A nanobody against an Arthrobacter DUF6966 protein

The surface covered by this nanobody was a stretch of helix and neighbouring loops on a DUF6966 domain-containing protein from Arthrobacter. Every structure and binding effect described here was computed, not measured.

Target sequence: MTSRMAQRAADLAMLLGRYGYESEERYFKSVRASLARAEGDPDALKDVSRSILSAYRGMGSLNDLVIMADGQVDMSANDELTLLLRQLRTTAIELATGGPLR

Starting nanobody: QVQLVETGGGLVQAGGSLRLSCATSGFTFNAFMRGWYRQAPGKERELVASIFNIGFIDYADSVKGRFTISRDNAKNTISLEMNSLKPDDTAVYYCNIEIFGSRGTENWGQGTQVTVSS

This is the structural model for those sequences.
Amino acid sequence: MTSRMAQRAADLAMLLGRYGYESEERYFKSVRASLARAEGDPDALKDVSRSILSAYRGMGSLNDLVIMADGQVDMSANDELTLLLRQLRTTAIELATGGPLR
Amino acid sequence: QVQLVETGGGLVQAGGSLRLSCATSGFTFNAFMRGWYRQAPGKERELVASIFNIGFIDYADSVKGRFTISRDNAKNTISLEMNSLKPDDTAVYYCNIEIFGSRGTENWGQGTQVTVSS
Repeated sequence: MTSRMAQRAADLAMLLGRYGYESEERYFKSVRASLARAEGDPDALKDVSRSILSAYRGMGSLNDLVIMADGQVDMSANDELTLLLRQLRTTAIELATGGPLR
Repeated sequence: QVQLVETGGGLVQAGGSLRLSCATSGFTFNAFMRGWYRQAPGKERELVASIFNIGFIDYADSVKGRFTISRDNAKNTISLEMNSLKPDDTAVYYCNIEIFGSRGTENWGQGTQVTVSS
């Protein structure tokens, strides 16, 4: 589960970096780093997961992110972005709420 | 609309210490990263320290081990503790924030001058 979250964050960093979203790329790299530090510490993993979930809420959140290429919405990139963000969010909810281990 | 006010700069001798503070106001609730930047004369502005909303902290190699970024949860401020200062650290220091979906930050404060004498 933690490795799955880290892989989704890596995929998001790669996608966003490819399209020139350097700040967002750094965010997802920081997610990977935070998960690595929290490895083996369930309370730290819950804290990281809750922080990730907060990034999906409100104005200026991950829900507002749209990949543009050459001034146009890139449909394929945004389909991939949406899928990866959904997968990351699902795993973060499971870890933050105690998931199967609760 | 974000407002940023940097304080704490000054003149110090090499080896000295300074603590910078950044007061932020406006709509900063969704910022995923807060950072300190510096710009020396004739050079581009560079990121020297960042703190992410998930708790991850990163530093430029040139300041790692000497600078410490921190955030005050209650006051919506960030600080930069600078130790073992070198003349090469002389610059105007700025803070700023990043929000998802915004391709950068266009609102910079006036900055605070740090001058390190040899």

Numbering runs sequentially along each chain, with no antibody scheme. All swaps were in the binder, and each variant was built on and compared with the reference, the best design up to then.

1. We began with Phe100Ser in CDR3. Phe100 lay against target Glu24, Tyr27, Ala55 and the Gly60–Leu62 stretch, with a backbone hydrogen bond to Gly60. The swap was a predicted loss for binding. No reliable pose emerged, probably because serine was too small to replace the ring.

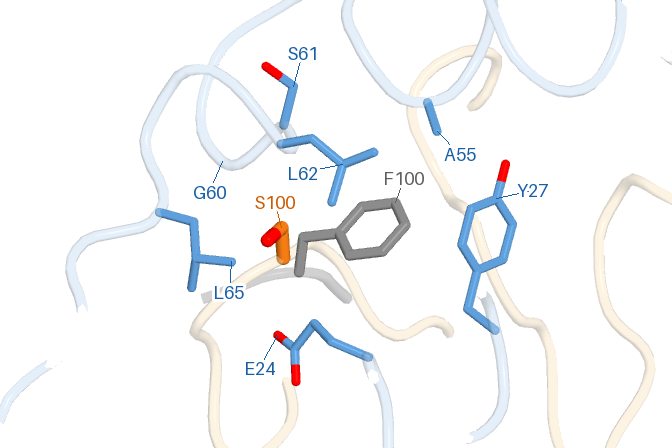
Phe100Ser near target Glu24, Tyr27 and Leu62, with the old side chain gray, the new one orange and target residues blue. Only one of the repeated predictions is pictured each time, with dashes for its possible hydrogen bonds; the discussion ignores those that don't recur across predictions.

2. Phe100Thr changed the same ring, alongside Phe56His in CDR2, where phenylalanine touched target Ser30, Ala33 and Arg37. This variant's predicted binding was far weaker than the reference's. Its placement was again uncertain, consistent with position 100 needing bulk, though the histidine may have contributed.

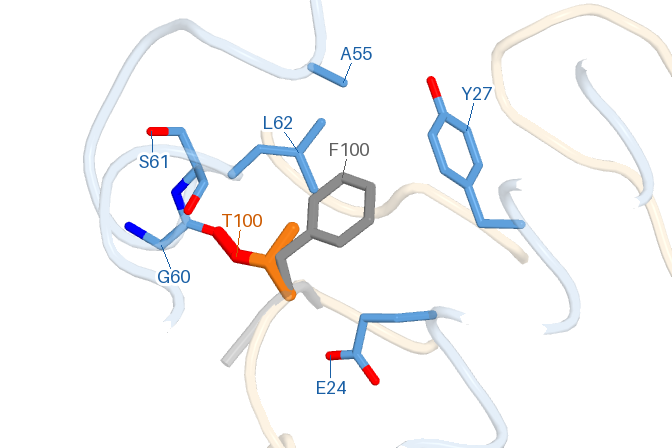
Phe100Thr beside target Tyr27, Ala55 and Leu62.

3. Asn53Asp and Asp58Glu both lay in CDR2. Asn53 grazed target Tyr27, Ser51 and Ser54, while Asp58 had no lasting contact. When the pair was modelled, the complex was stabilized, and this became the reference. Asp53 only brushed target Ser54, and binder Ile54 picked up target Ser34. Glu58 formed a salt bridge with target Arg26, so its extra reach was a plausible cause, though neither swap was tested alone.

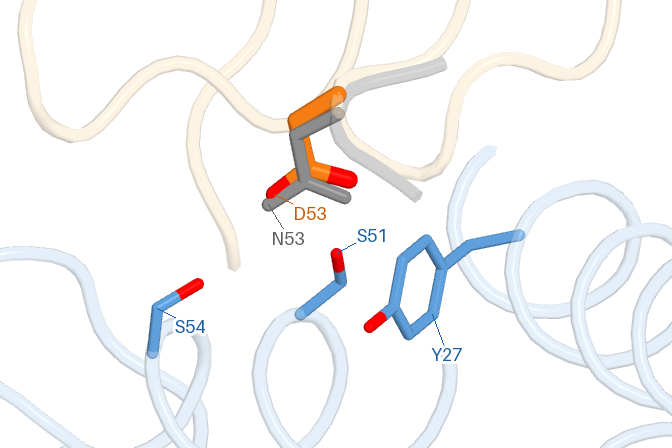
Asn53Asp near target Tyr27, Ser51 and Ser54.

4. Phe52Leu in CDR2 came with Arg103His in CDR3. Phe52 rested on target Arg26, Tyr27 and Ser30, and Arg103 hydrogen-bonded to target Tyr21. The swaps rendered the binder less sticky in the prediction. Leu52 kept only Ser30, His103 touched Tyr21 without the bond, and binder Ile54 traded target Ser34 for Tyr27. Either swap could have been responsible.

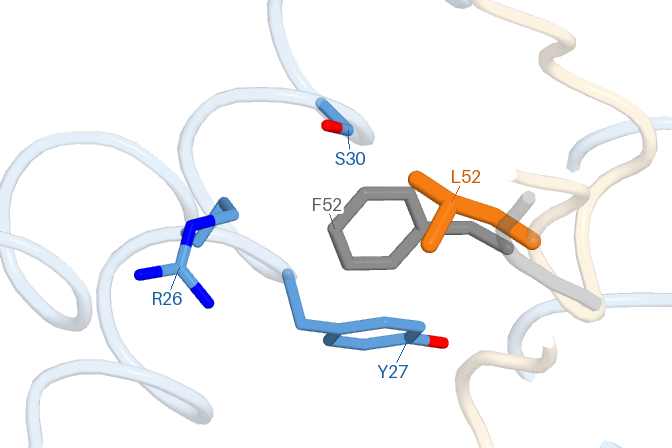
Phe52Leu beside target Arg26, Tyr27 and Ser30.

5. Next came Asn30Ser in CDR1 and Glu98Lys in CDR3, where the old residues hydrogen-bonded to the target's Met59 backbone and Ser23, respectively. The pair left predicted affinity about as it was, and the reference stayed. The new serine kept the backbone bond and touched target Gly60, Lys98 leaned on Ser23, and binder Phe32 reached target Glu24. Small gains and losses may have cancelled.

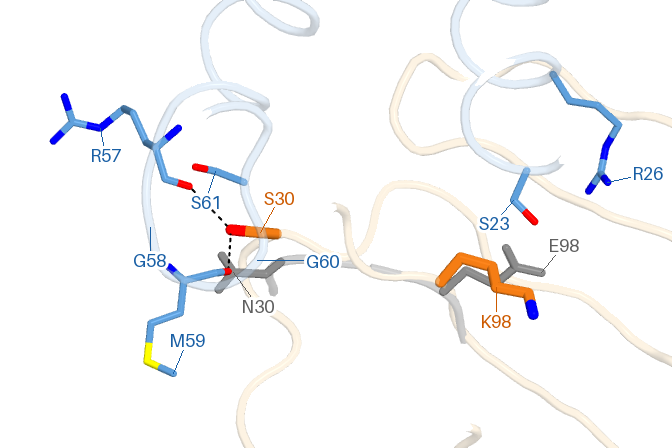
Asn30Ser and Glu98Lys with target Ser23, Met59 and Gly60.

6. Glu98Lys returned, again replacing the hydrogen-bond partner of target Ser23, now with Ile99Phe, whose isoleucine touched target Gly60. This was a predicted gain for binding, and both swaps were carried forward. Lys98 lay against Ser23, Phe99 stayed on Gly60, and binder Phe32 again reached target Glu24. Binder Phe100 exchanged target Ala55 for Leu65, while binder Gly101 lost its backbone bond to Glu24. The larger ring may have reseated CDR3, but its effect was not isolated.

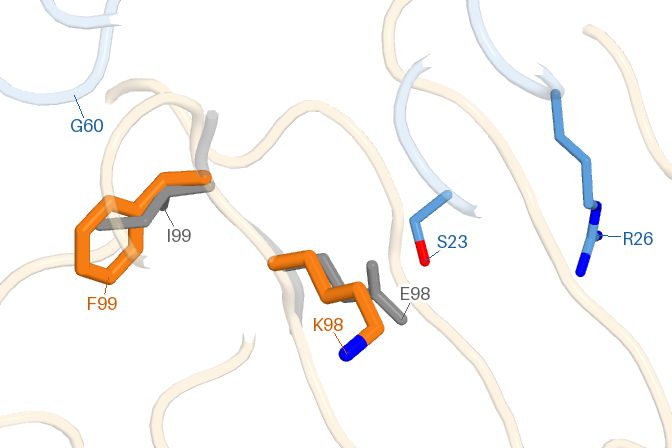
Glu98Lys and Ile99Phe near target Ser23, Arg26 and Gly60.

7. Phe29Gly altered a CDR1 residue without persistent contacts, and Phe56Ile replaced the ring on target Ser30, Ala33 and Arg37. Predicted binding was stronger than the reference's, so this variant took over. Ile56 kept those partners and added Ser34, perhaps because a branched chain fitted the helix better. Gly29 skimmed target Met59, while binder Met33 and framework Leu47 reached target Ser23 and Arg26, respectively.

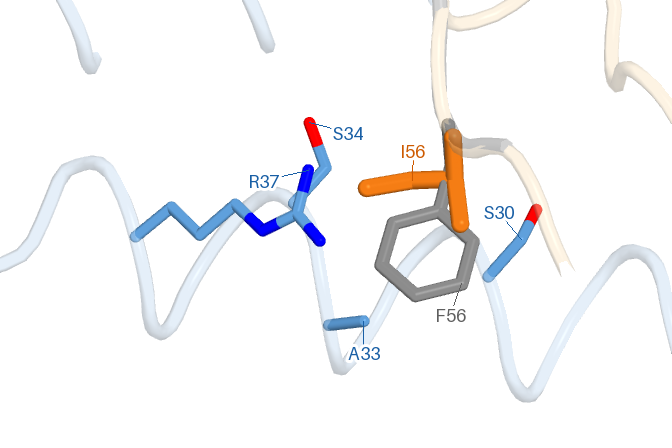
Phe56Ile against target Ser30, Ala33, Ser34 and Arg37.

8. Ile54Asn changed a CDR2 side chain that touched target Ser30, Val31, Ser34 and Ile52. The modelled complex was stabilized, making this the reference. Asn54 replaced that packing with a hydrogen bond to target Ser30. A small amide apparently suited this serine-rich patch better than a hydrocarbon did.

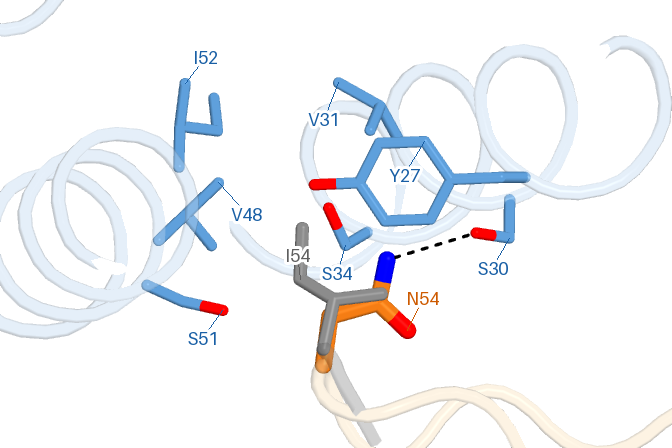
Ile54Asn among target Ser30, Val31, Ser34 and Ile52.

9. Ile56Phe restored the original ring where isoleucine met target Ser30, Ala33, Ser34 and Arg37. The swap made the binder less sticky by prediction. Phe56 reached only Ser30 and Ala33, and binder Asn30 lost a hydrogen bond it had been making to the target's Arg57 backbone. This single swap supported the idea that isoleucine fitted better here.

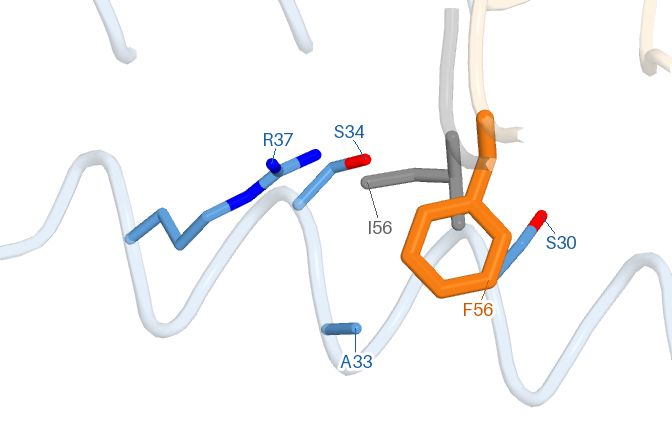
Ile56Phe against target Ser30, Ala33, Ser34 and Arg37.

10. Phe32Trp in CDR1 was paired with Phe52Pro. Phe32 sat on target Ser23, Glu24 and Tyr27, and Phe52 on target Arg26, Tyr27 and Ser30. Together they sharply weakened predicted affinity. The binder could not be placed with confidence. Tryptophan may have crowded the site, or proline distorted CDR2.

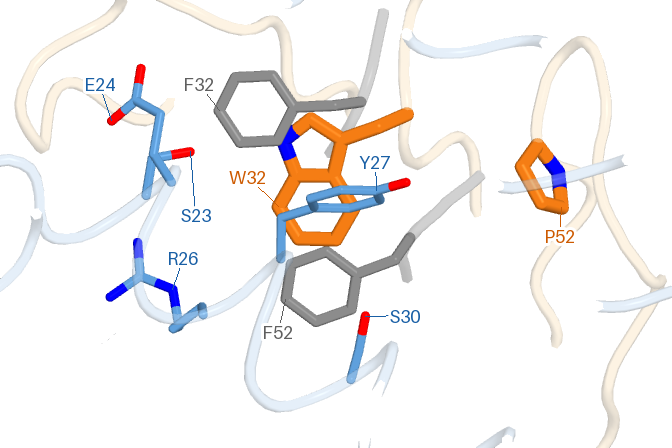
Phe32Trp and Phe52Pro around target Ser23, Arg26 and Tyr27.

11. Phe32Tyr and Phe100Tyr each added a hydroxyl. Both old rings touched target Glu24 and Tyr27, with Phe32 also on Ser23 and Phe100 on Gly60–Leu62 and Leu65. The pair was a large predicted loss for binding. Yet Tyr32 hydrogen-bonded to the target's Glu24 backbone and Tyr100 to Tyr27, and most packing survived, although Tyr100 traded Glu24 and Leu65 for Ala55. The contacts explained little; burying hydroxyls may have cost more than the bonds repaid.

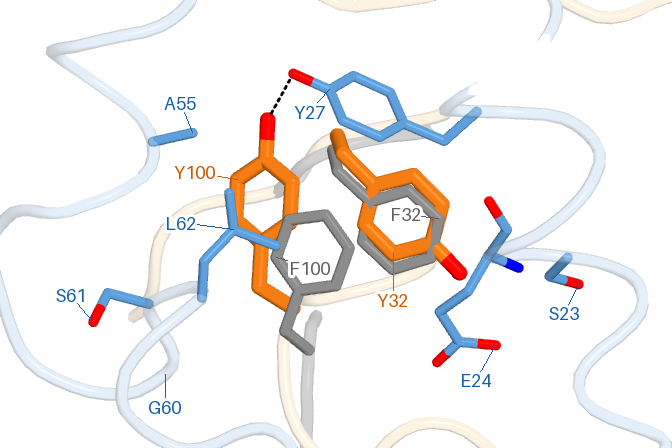
Phe32Tyr and Phe100Tyr near target Glu24, Tyr27 and Leu62.

12. Asn54Ile and Ile56Phe reverted two positions, one hydrogen-bonded to target Ser30 and the other resting on Ser30, Ala33, Ser34 and Arg37. Computed binding was weaker than the reference's. Ile54 touched target Ser30, Val31 and Ser51 without the bond, and Phe56 missed Ser34, in line with the earlier single-swap comparisons.

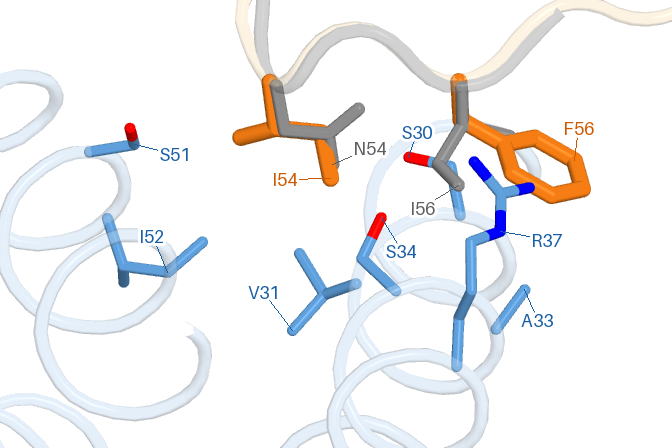
Asn54Ile and Ile56Phe along target Ser30, Val31, Ser34 and Arg37.

13. Phe52Leu now came alone, replacing the ring on target Arg26, Tyr27 and Ser30. In the model, the complex was destabilized. Leucine only grazed those residues. Binder Met33 reached Arg26, but Ile56 lost target Ala33 and Ser34, and binder Asn30 lost its hydrogen bond. The broad ring probably helped seat its neighbours too.

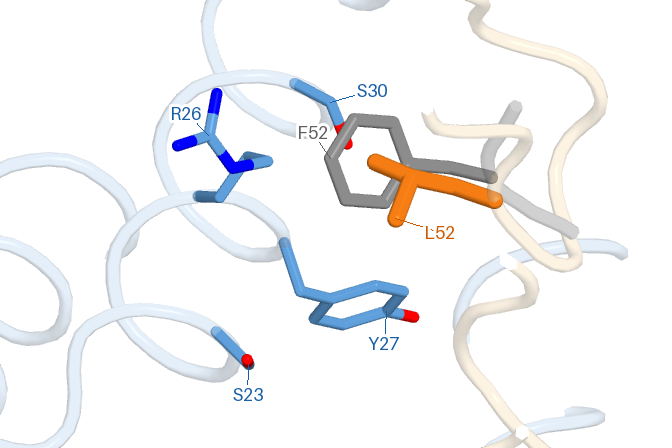
Phe52Leu near target Arg26, Tyr27 and Ser30.

14. Phe32Ile changed the ring on target Ser23, Glu24 and Tyr27, while Asp53Glu lengthened a residue that brushed target Tyr27 and Ser51. The binder was predicted to be far less sticky. Ile32 kept the same partners, and Glu53 found no stable one. Binder Gly101 and Arg103 gained hydrogen bonds, but Ile56, Phe99 and Phe100 lost target Ala33, Gly60 and Leu65, respectively. The binder may have shifted, through either swap.

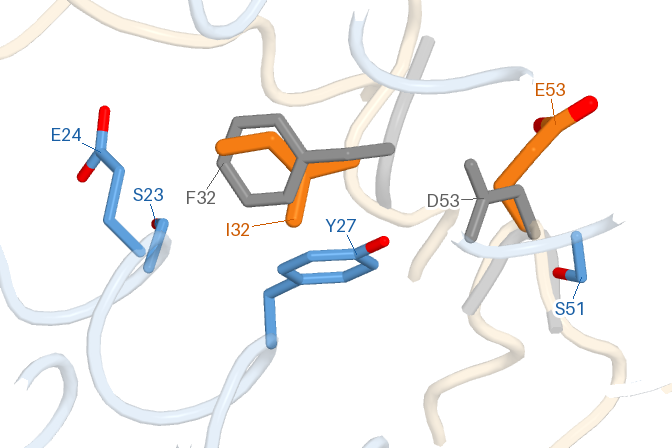
Phe32Ile and Asp53Glu with target Ser23, Glu24, Tyr27 and Ser51.

15. Asn30Ser was combined with Phe52Gln. Asn30 bonded to the target's Arg57 backbone, and Phe52 covered target Arg26, Tyr27 and Ser30. The combination greatly weakened predicted affinity. The new serine only skimmed target Met59 and Gly60. Gln52 touched Tyr27 and hydrogen-bonded to target Ser30, but binder Ile56 lost three of its partners. Removing the ring seemed the likelier cause, since Asn30Ser had been tolerated in an earlier pairing.

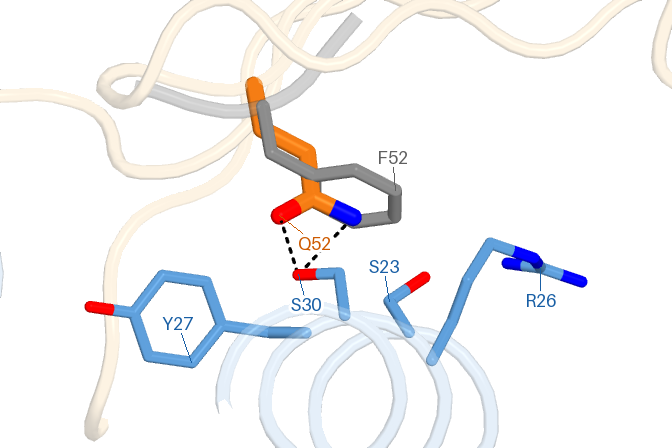
Phe52Gln beside target Arg26, Tyr27 and Ser30.

16. Asp53Trp and Asn54Gln enlarged adjacent residues, the first lightly touching target Tyr27 and Ser51, the second hydrogen-bonded to target Ser30. This was a large loss for predicted binding. No dependable pose was found, possibly because this part of CDR2 lacked room for the added bulk.

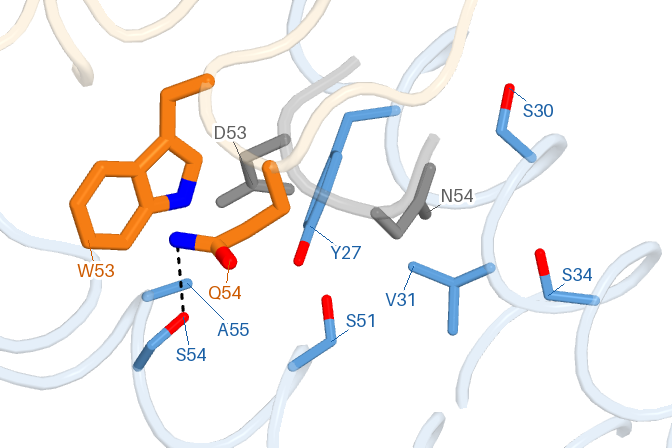
Asp53Trp and Asn54Gln near target Tyr27, Ser30 and Ser51.

17. Gly29Glu, at a position with no consistent contact, accompanied Phe52Val, at the ring on target Arg26, Tyr27 and Ser30. Predicted binding was far weaker than the reference's. Glu29 found no partner, and Val52 lost Arg26. Binder Met33 touched that arginine instead, while Asn30 lost its hydrogen bond. This echoed the leucine result at position 52, although Glu29 may have shared the blame.

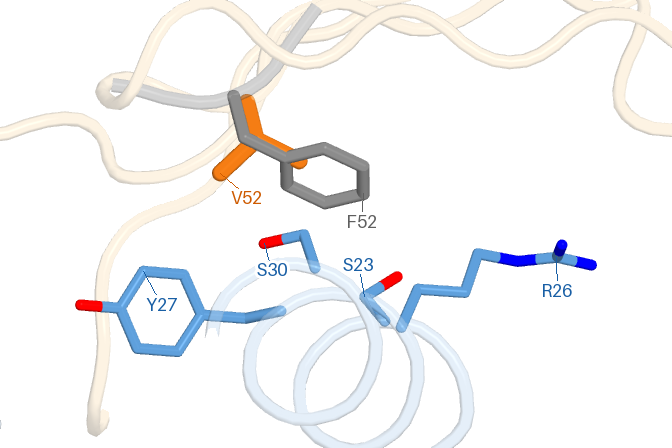
Phe52Val beside target Arg26, Tyr27 and Ser30.

18. Asn54Leu replaced the amide bonded to target Ser30. When it was modelled, the complex was destabilized. Leu54 met target Tyr27, Val31 and Ser51, and binder Ile56 lost target Ser34. As with isoleucine, nonpolar packing seemed a poor substitute for the hydrogen bond.

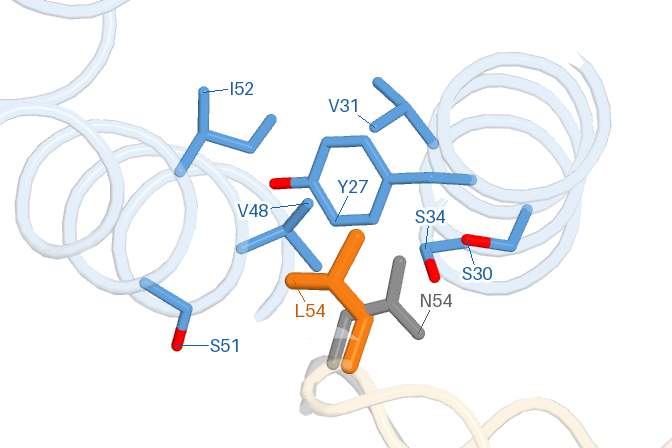
Asn54Leu among target Tyr27, Ser30, Val31 and Ser51.

The best design overall was variant 8, carrying Phe29Gly, Asn53Asp, Ile54Asn, Phe56Ile, Asp58Glu, Glu98Lys and Ile99Phe. Its interface was confidently modelled, and its predicted binding was far better than the starting nanobody's.

Final sequence: QVQLVETGGGLVQAGGSLRLSCATSGFTGNAFMRGWYRQAPGKERELVASIFDNGIIEYADSVKGRFTISRDNAKNTISLEMNSLKPDDTAVYYCNIKFFGSRGTENWGQGTQVTVSS

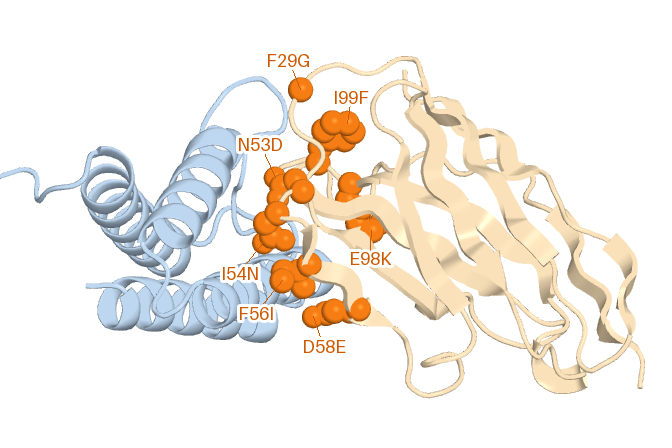
The whole final complex, with the target pale blue, the binder pale orange and side chains that differ from the start as orange spheres.

So what did this target want? The predictions favored phenylalanines at binder positions 32, 52 and 100, gathered around target Tyr27, with single swaps backing 52 and 100. Along the target helix, they favored a small hydrogen-bonding amide at binder position 54, facing target Ser30, and a branched isoleucine at 56. Binder Glu58, paired with target Arg26, belonged to a favored combination, as did Gly29, Asp53, Lys98 and Phe99, but none earned separate credit.

The predictions argued against shrinking the rings at 52 or 100, placing isoleucine or leucine at 54, or restoring phenylalanine at 56. They also disfavored, in paired swaps only, tyrosines at 32 and 100, other replacements at 32, and larger residues at 53 and 54.